Substitutions in a nanobody against a Nocardia immunity protein

The target is a contact-dependent growth inhibition system immunity protein from Nocardia, or possibly one domain of it.

Target sequence: MTLEDLDGRWPDPGPDATRLVRTVHRLRRKPLASLGTEDLRVLMAQQVGIQFVLPTVIDKLRSTPLASGDFYPGDLLIATLRAMGPNFSAEQRSELRSIVEWVRSHDYDNAPSELWPLVATL

Starting nanobody, numbered sequentially like the target: QVQLQESGGGLVQAGGSLRLSCTTSGFWSSIKIVSWFRQAPGEEREFVGRIMTTDGSTRYADSVKGRFTISRDNAKNTFYLQMNSLKTEDTAVYYCAAKFVGEIEGYWGQGTQVTVSS

Computed backbone of the complex, before any changes:
């Protein structure tokens, strides 16, 4: 089950497509179960397929709140909170708040410093 | 195209020190984050530390805190990973990765081998 299966096929990228465009197209054809932390971070940052991948993202963050993509521990959490909008369910927002609160209580010193200003604006 | 290059790897005895360098082929002033990762054979890539170029702030994995330091030299357009009190567990290929202003994806170097012998 891929995003392409769930959200429809996109035309293939042209020969002049940027690296990011090519990456997003590749991720849409990847099985959801095989999406890694960096894959999920890119999809959240680009707001691609959020409704379909968000359950997987929250499951990963529940297990490893400070999961790291290619930049630093917590970069997936940051990207997810920045993508949060009206289409997140009340349950999903509540789960994300619980994850953030666990980080505050148990892993504050390892959290990215930009997490706390971001949480304050949500 | 942007390319990152690590250097300074090698063989060192446990308890010793080594300094890795990370240089870019361009766009120095556009770098926002530089991160160091390492990977031992058969293992997942592990975060080591990162520096934010905006304020110079650093963060380190618990396994290296107090032993490793990231710094930059603007005159040489170079980021450094100073590794002190090296342990055999620090043996790995070390990578630098950079995120540029306005970019979602980062760029990675090809890696430099660090081997710590007992």
């Amino acid at each position: 089950m891929t995003l392409e299966d769930l959200d429809g096929r996109w035309p293939d990228p042209g020969p002049d497509a940027t690296r990011l465009v090519r990456t997003v197209h590749r991720l849409r054809r990847k099985p959801l179960a095989s999406l890694g932390t960096e894959d999920l971070r890119v999809l959240m940052a680009q707001q691609v397929g959020i409704q379909f991948v968000l359950p997987t993202v929250i499951d990963k963050l529940r297990s490893t709140p400070l999961a790291s993509g290619d930049f630093y521990p917590g970069d997936l959490l940051i990207a997810t909170l920045r993508a949060m909008g009206p289409n997140f369910s009340a349950e999903q927002r509540s789960e994300l708040r619980s994850i953030v609160e666990w980080v505050r209580s148990h892993d504050y010193d390892n959290a990215p410093s930009e997490l706390w200003p971001l949480v304050a604006t949500l | 195209q942007v390319q990152l290059q690590e250097s300074g790897g090698g063989l060192v005895q446990a308890g010793g020190s080594l300094r890795l360098s990370c240089t870019t082929s361009g766009f120095w002033s556009s770098i926002k984050i530089v991160s160091w990762f390492r990977q031992a054979p058969g293992e997942e890539r592990e975060f080591v530390g990162r520096i934010m170029t905006t304020d110079g702030s650093t963060r380190y994995a618990d396994s290296v805190k107090g032993r490793f330091t990231i710094s930059r030299d603007n005159a040489k357009n170079t980021f450094y990973l100073q590794m002190n009190s090296l342990k055999t567990e620090d043996t790995a290929v070390y990578y630098c990765a950079a995120k540029f202003v306005g970019e979602i994806e980062g760029y990675w170097g090809q890696g430099t081998q660090v081997t710590v012998s007992s």

All structures here are predicted, and every change in binding is a computational assessment of those structures rather than a measurement.

Round 1 tests Y107S against the starting nanobody, the initial reference, and the prediction is impaired binding. Tyr107, in the binder's CDR3, rests against target Arg19, whereas the serine variant cannot be placed on the target with confidence. An aromatic ring offers an arginine a broad surface, which serine is probably too small to replace.

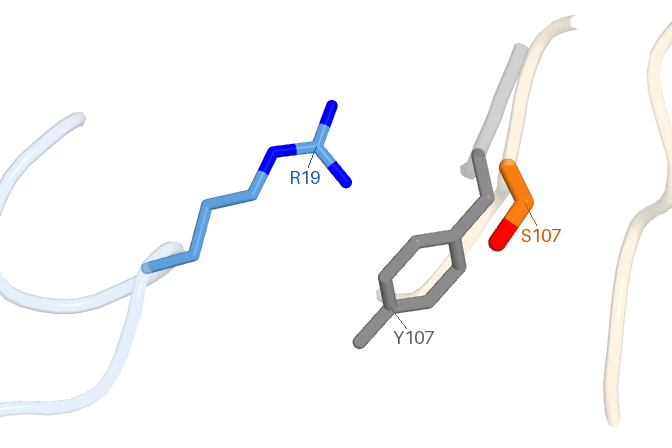
Y107S beside target Arg19, with the old side chain in gray, the new one in orange and the target in blue. Dashes in these pictures mark polar contacts in a single prediction; the text goes by what most predictions agree on, which may be fewer bonds.

In round 2, the Y107Q variant, set against the reference, is a weaker predicted binder. It too lacks a reliable pose. Glutamine is longer than serine yet also fails to stand in for tyrosine, suggesting that the packing against target Arg19 depends on the ring as well as on reach.

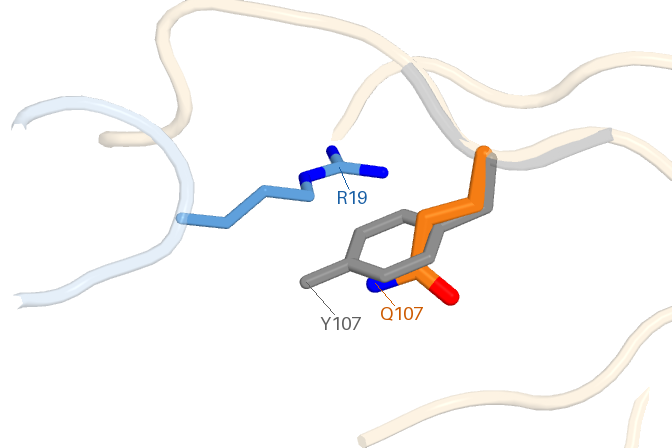
Y107Q near target Arg19, with the variant laid onto the reference pose.

If I33W is introduced in round 3, the computed verdict is impairment. Binder Ile33, in CDR1, lies against target Tyr72, and with tryptophan the binding mode becomes uncertain. Both side chains are hydrophobic, so the likelier difficulty is the bulk or shape of the indole.

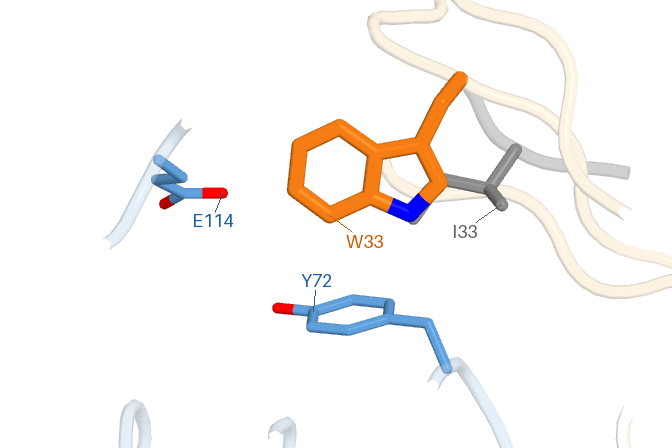
I33W with target Tyr72 and Glu114.

S35G, in round 4, brings a predicted loss of binding. Ser35 of the binder's CDR1 hydrogen-bonds to the backbone of target Phe71, and the glycine variant yields no dependable complex. Glycine removes the hydroxyl and makes the main chain more flexible, either of which could unsettle this contact.

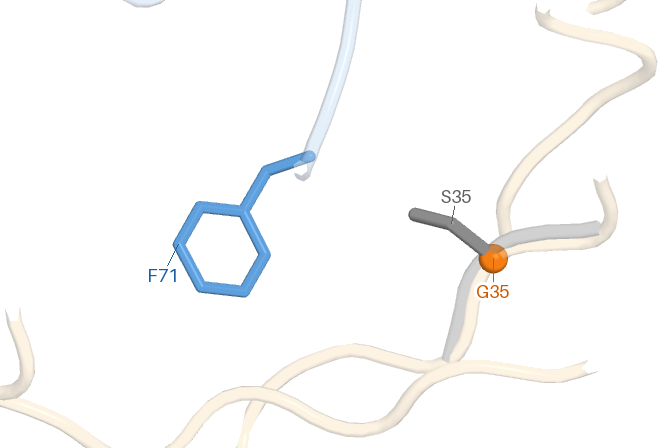
S35G near target Phe71, with the variant laid onto the reference pose.

The F100L variant of round 5 is a stronger predicted binder than the reference and replaces it. Neither phenylalanine nor leucine at this CDR3 position keeps a steady contact with the target, but binder Glu105 gains a backbone hydrogen bond to target Arg19. The smaller side chain may let the loop settle more favorably.

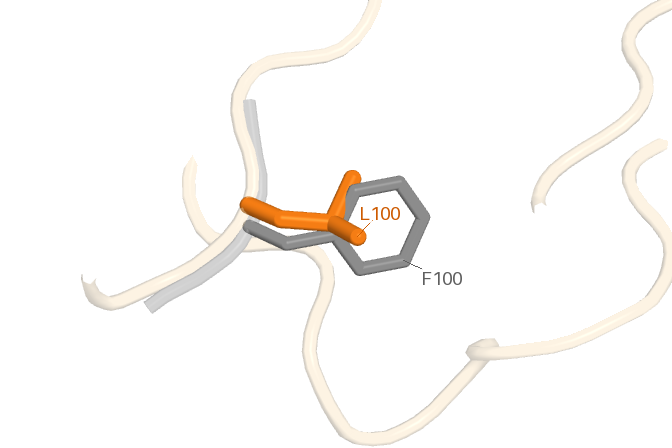
F100L, with no target residue close enough to be drawn.

If M52N is added to the F100L reference in round 6, the expected result is a large impairment. Binder Met52, in CDR2, has no persistent target contact, yet the asparagine variant has no trustworthy placement. The contacts do not explain this loss, and methionine stays.

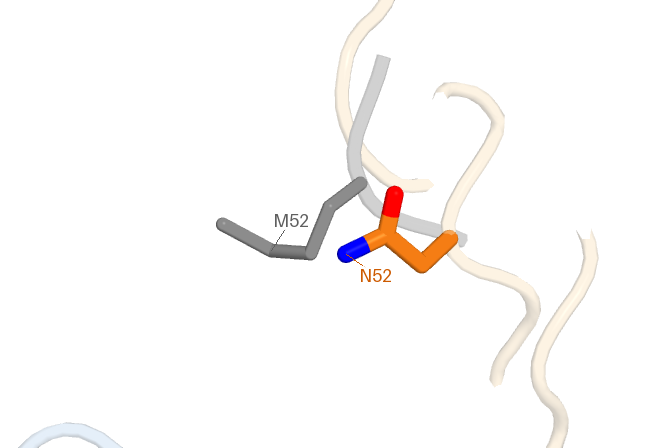
M52N, with no target residue within drawing distance.

Round 7 tests S35R, and the prediction is severe impairment. The serine's hydrogen bond to the backbone of target Phe71 gives way to an uncertain pose. Since glycine and arginine both fare worse, binder position 35 appears to suit a small polar group that reaches the target backbone without crowding it.

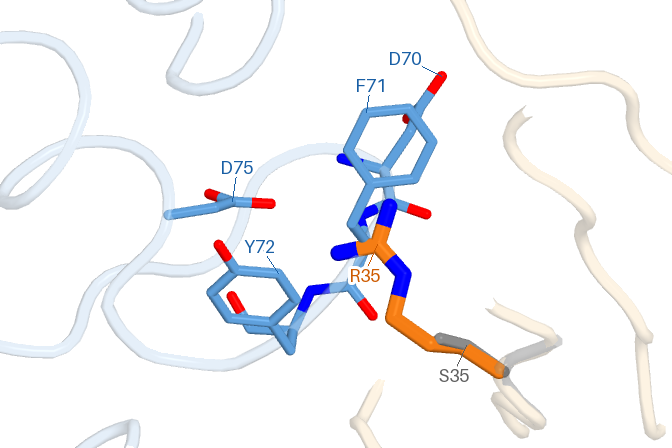
S35R laid onto the reference pose, with target Asp70, Phe71, Tyr72 and Asp75.

In round 8, the V101D variant is modelled as a stronger binder than the reference, and the substitution is carried forward with F100L. This CDR3 position has no stable contact with the target before or after. Aspartate may suit a solvent-facing site better than valine does, but the contacts themselves offer no explanation.

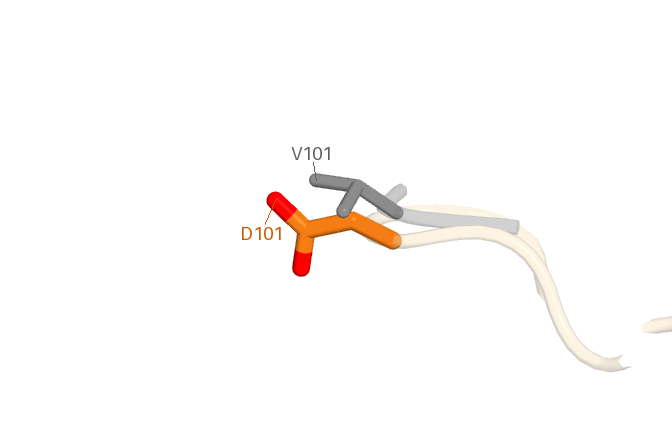
V101D, with no target residue near enough to show.

With I104S in round 9, the computed verdict is a large impairment. In the reference, CDR3 residue Ile104 nestles against target Leu20, Val42 and Ala45, while its backbone hydrogen-bonds to target Arg41. The serine variant finds no convincing pose, probably because a small polar side chain cannot cover this hydrophobic patch on the target's helices.

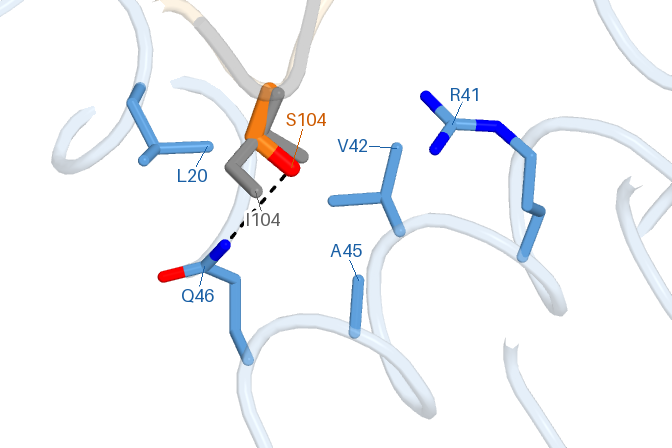
I104S among target Leu20, Arg41, Val42, Ala45 and Gln46.

E105K, in round 10, brings a steep predicted loss. Binder Glu105, also in CDR3, forms a salt bridge and a backbone hydrogen bond with target Arg19, hydrogen-bonds to target Thr23 and the Leu20 backbone, and packs against these same residues. With lysine the complex is poorly defined. Reversing the charge would remove the carboxylate's hydrogen-bond acceptors and put a positive group beside the arginine, which plausibly accounts for the loss.

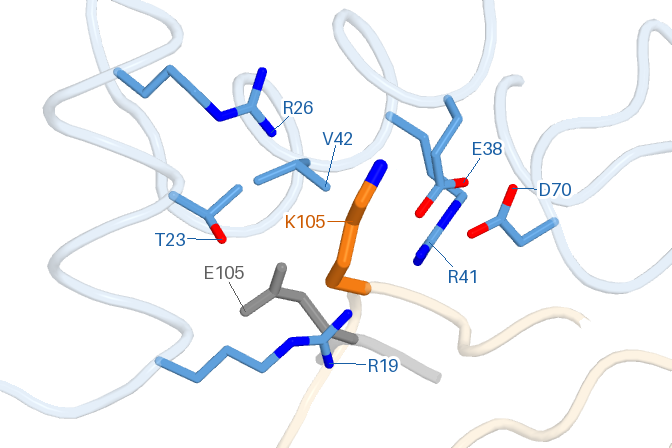
E105K with surrounding target residues, including Arg19, Thr23, Arg26 and Arg41.

The K99E variant of round 11, set against the reference, is a far weaker predicted binder. Lys99 of the binder's CDR3 leans on target Phe71, and the glutamate variant cannot be positioned reliably. In the starting design this lysine lies near the like charge of target Arg41, so an acid might seem attractive, but the packing of the long lysine chain may matter more.

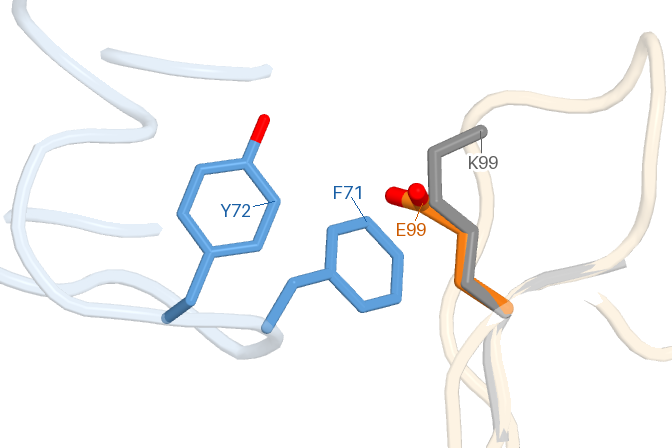
K99E laid onto the reference pose, with target Phe71 and Tyr72.

If K99V is introduced instead, in round 12, the predicted verdict is again a large impairment. Valine removes the positive charge without adding a negative one, yet it also leaves the pose uncertain. Both replacements are shorter than lysine and neither is cationic, so reach toward target Phe71 and charge cannot be separated as causes.

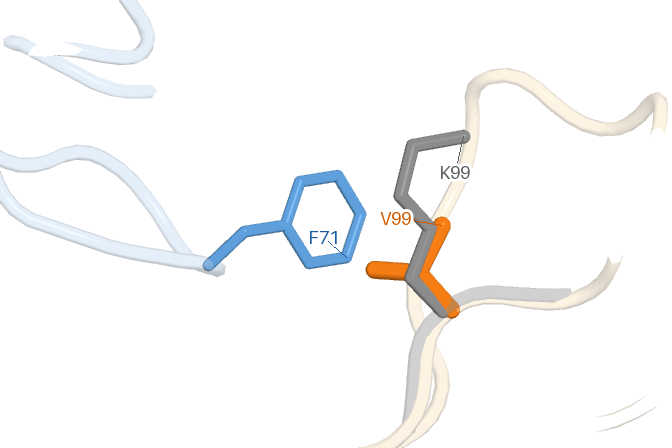
K99V laid onto the reference pose, beside target Phe71.

Round 13 tests W28T, and the prediction is improved binding. Neither tryptophan nor threonine at this CDR1 position engages the target consistently, so any benefit is presumably indirect, perhaps through the conformation of the loop. The reference now carries F100L, V101D and W28T.

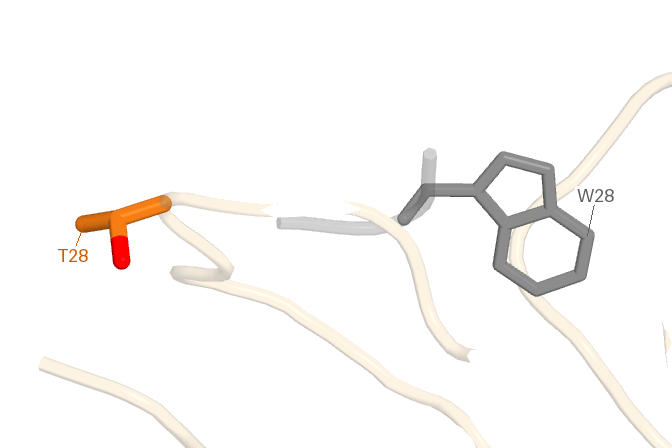
W28T, with the previous binder laid onto the new pose and no target residue close enough to be drawn.

In round 14, the I104M variant is computed to bind far more weakly than this reference. Isoleucine's fit against target Leu20, Val42 and Ala45 is replaced by an unresolved binding mode. Methionine is hydrophobic but unbranched and flexible, which suggests that the patch selects for shape as well as nonpolar character.

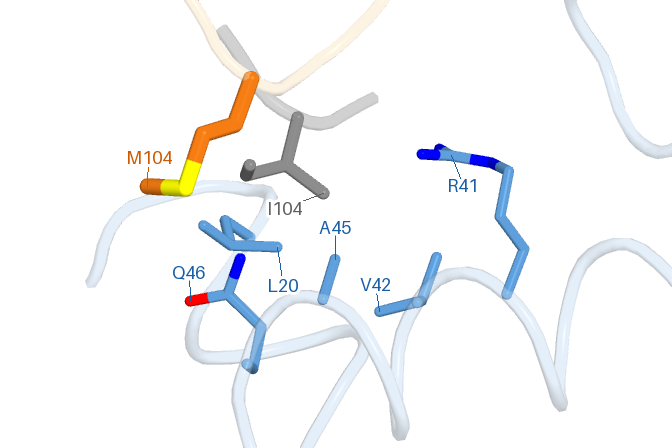
I104M with target Leu20, Arg41, Val42, Ala45 and Gln46.

If I104D is introduced in round 15, the expected outcome is severe impairment. Here a pose is retained: binder Asp104 still touches target Leu20 and Ala45, keeps the backbone hydrogen bond to Arg41 and adds a hydrogen bond to Gln46, but it loses the packing against Val42. The new bond probably cannot repay the lost packing and the cost of holding a charge against a nonpolar surface.

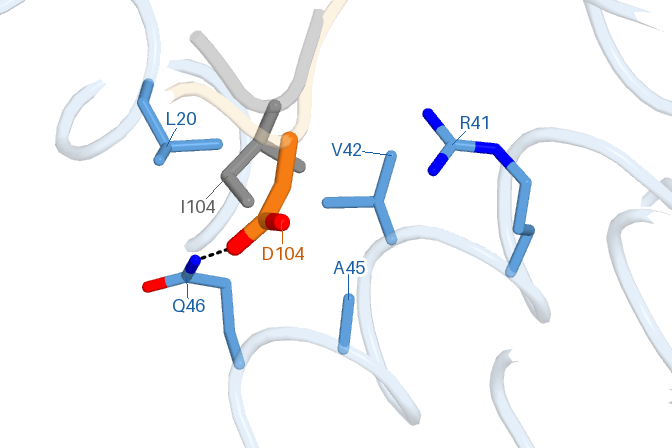
I104D with target Leu20, Arg41, Val42, Ala45 and Gln46.

I33R, in round 16, brings a large predicted loss. Where binder Ile33 sits against target Tyr72, arginine gives no credible arrangement of the complex. Together with the tryptophan result, this points to a site that prefers a compact hydrophobic side chain to a larger one, whether aromatic or charged.

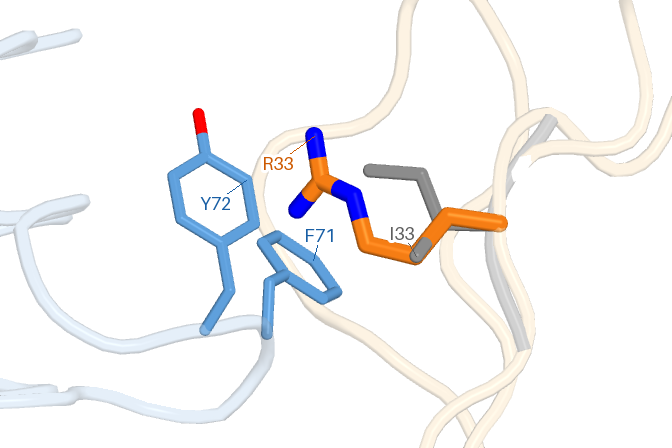
I33R laid onto the reference pose, with target Phe71 and Tyr72.

The E103R variant of round 17, compared with the reference, is a much weaker predicted binder. Glu103 in the binder's CDR3 only grazes target Arg19, yet the arginine variant cannot be placed with any certainty. Charges act beyond the range of direct contact, so exchanging attraction to Arg19 for repulsion is a reasonable explanation.

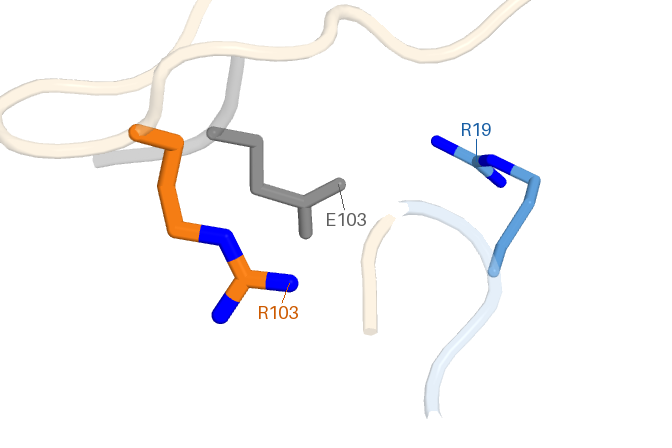
E103R beside target Arg19.

With I104W in round 18, the computed verdict is a large impairment. No dependable pose emerges, and the indole is probably too bulky for the space that isoleucine occupies among target Leu20, Val42 and Ala45. Serine, methionine, aspartate and tryptophan all fall well short, consistent with a close fit to a branched aliphatic side chain.

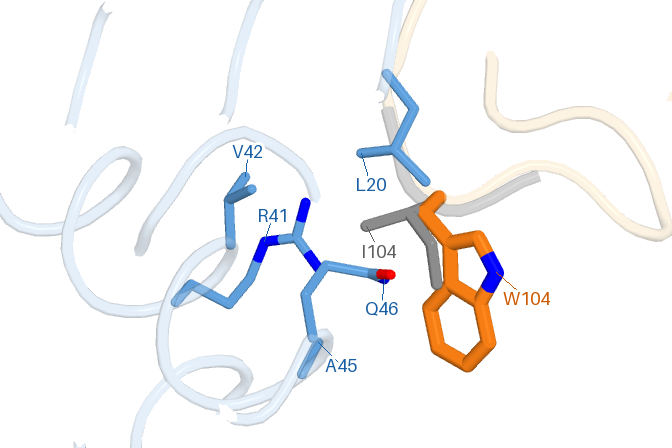
I104W among target Leu20, Arg41, Val42, Ala45 and Gln46.

Round 19 tests M52N again, and this time the prediction is improvement, making the variant the reference. Position 52 still has no steady target contact with either side chain. Elsewhere, binder Arg50 in CDR2 gains packing against target Tyr72 and a salt bridge with target Glu114, and framework Arg45 gains a hydrogen bond to the backbone of target Gly69. Asparagine may allow nearby Arg50 to reposition. The same substitution is strongly unfavorable in round 6, before V101D and W28T are present, so its effect appears to depend on one or both of them.

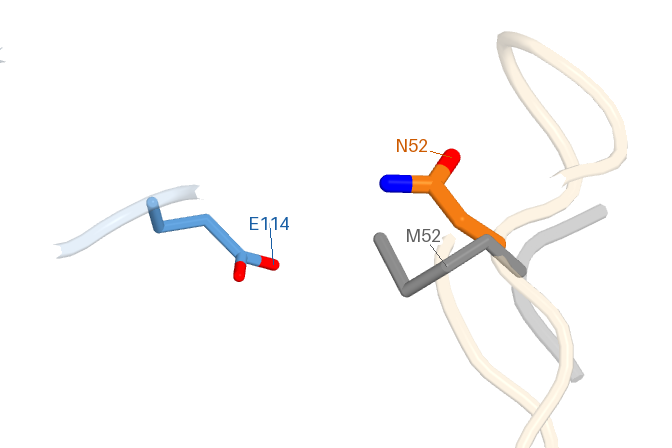
M52N with target Glu114.

The best design overall combines W28T, M52N, F100L and V101D. It has a confidently modelled interface and is predicted to bind far better than the starting nanobody.

Final sequence: QVQLQESGGGLVQAGGSLRLSCTTSGFTSSIKIVSWFRQAPGEEREFVGRINTTDGSTRYADSVKGRFTISRDNAKNTFYLQMNSLKTEDTAVYYCAAKLDGEIEGYWGQGTQVTVSS

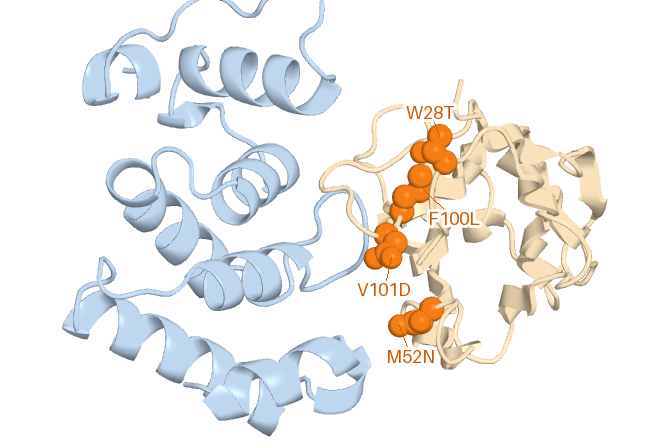
The final complex, with the target in pale blue, the binder in pale orange and the side chains that differ from the start as orange spheres.

The predictions favor a binder that engages two main regions of this target. On the helical surface, they favor a branched aliphatic side chain at binder position 104, specifically isoleucine, against target Leu20, Val42 and Ala45. Target Arg19 is best met by acidic and aromatic groups: in the final design, binder Glu103 and Glu105 form salt bridges with it, Tyr107 lies against it and the Gly106 backbone hydrogen-bonds to it.

Along the target loop from Gly69 to Pro73, the preferred binder residues are the compact hydrophobic Ile33, the small polar Ser35 and the long Lys99. Framework Phe37, Phe47 and Trp108 add aromatic packing on this loop, and Arg45 pairs with target Asp70. Binder Arg50, Arg59 and Lys65 extend the interface through polar contacts with the target stretch from Asp109 to Glu114. Neither these residues nor the framework contacts on the loop are tested by substitution.

The predictions disfavor positive charge at binder positions 103 and 105, added bulk at 33, 35 and 104, a polar or flexible side chain at 104, glycine at 35, loss of the ring at 107, and glutamate or valine at 99. They favor keeping the contact residues intact and combining them with Thr28, Asn52, Leu100 and Asp101, which make no steady target contact themselves, with Asn52 favored only in the design that already carries the other three.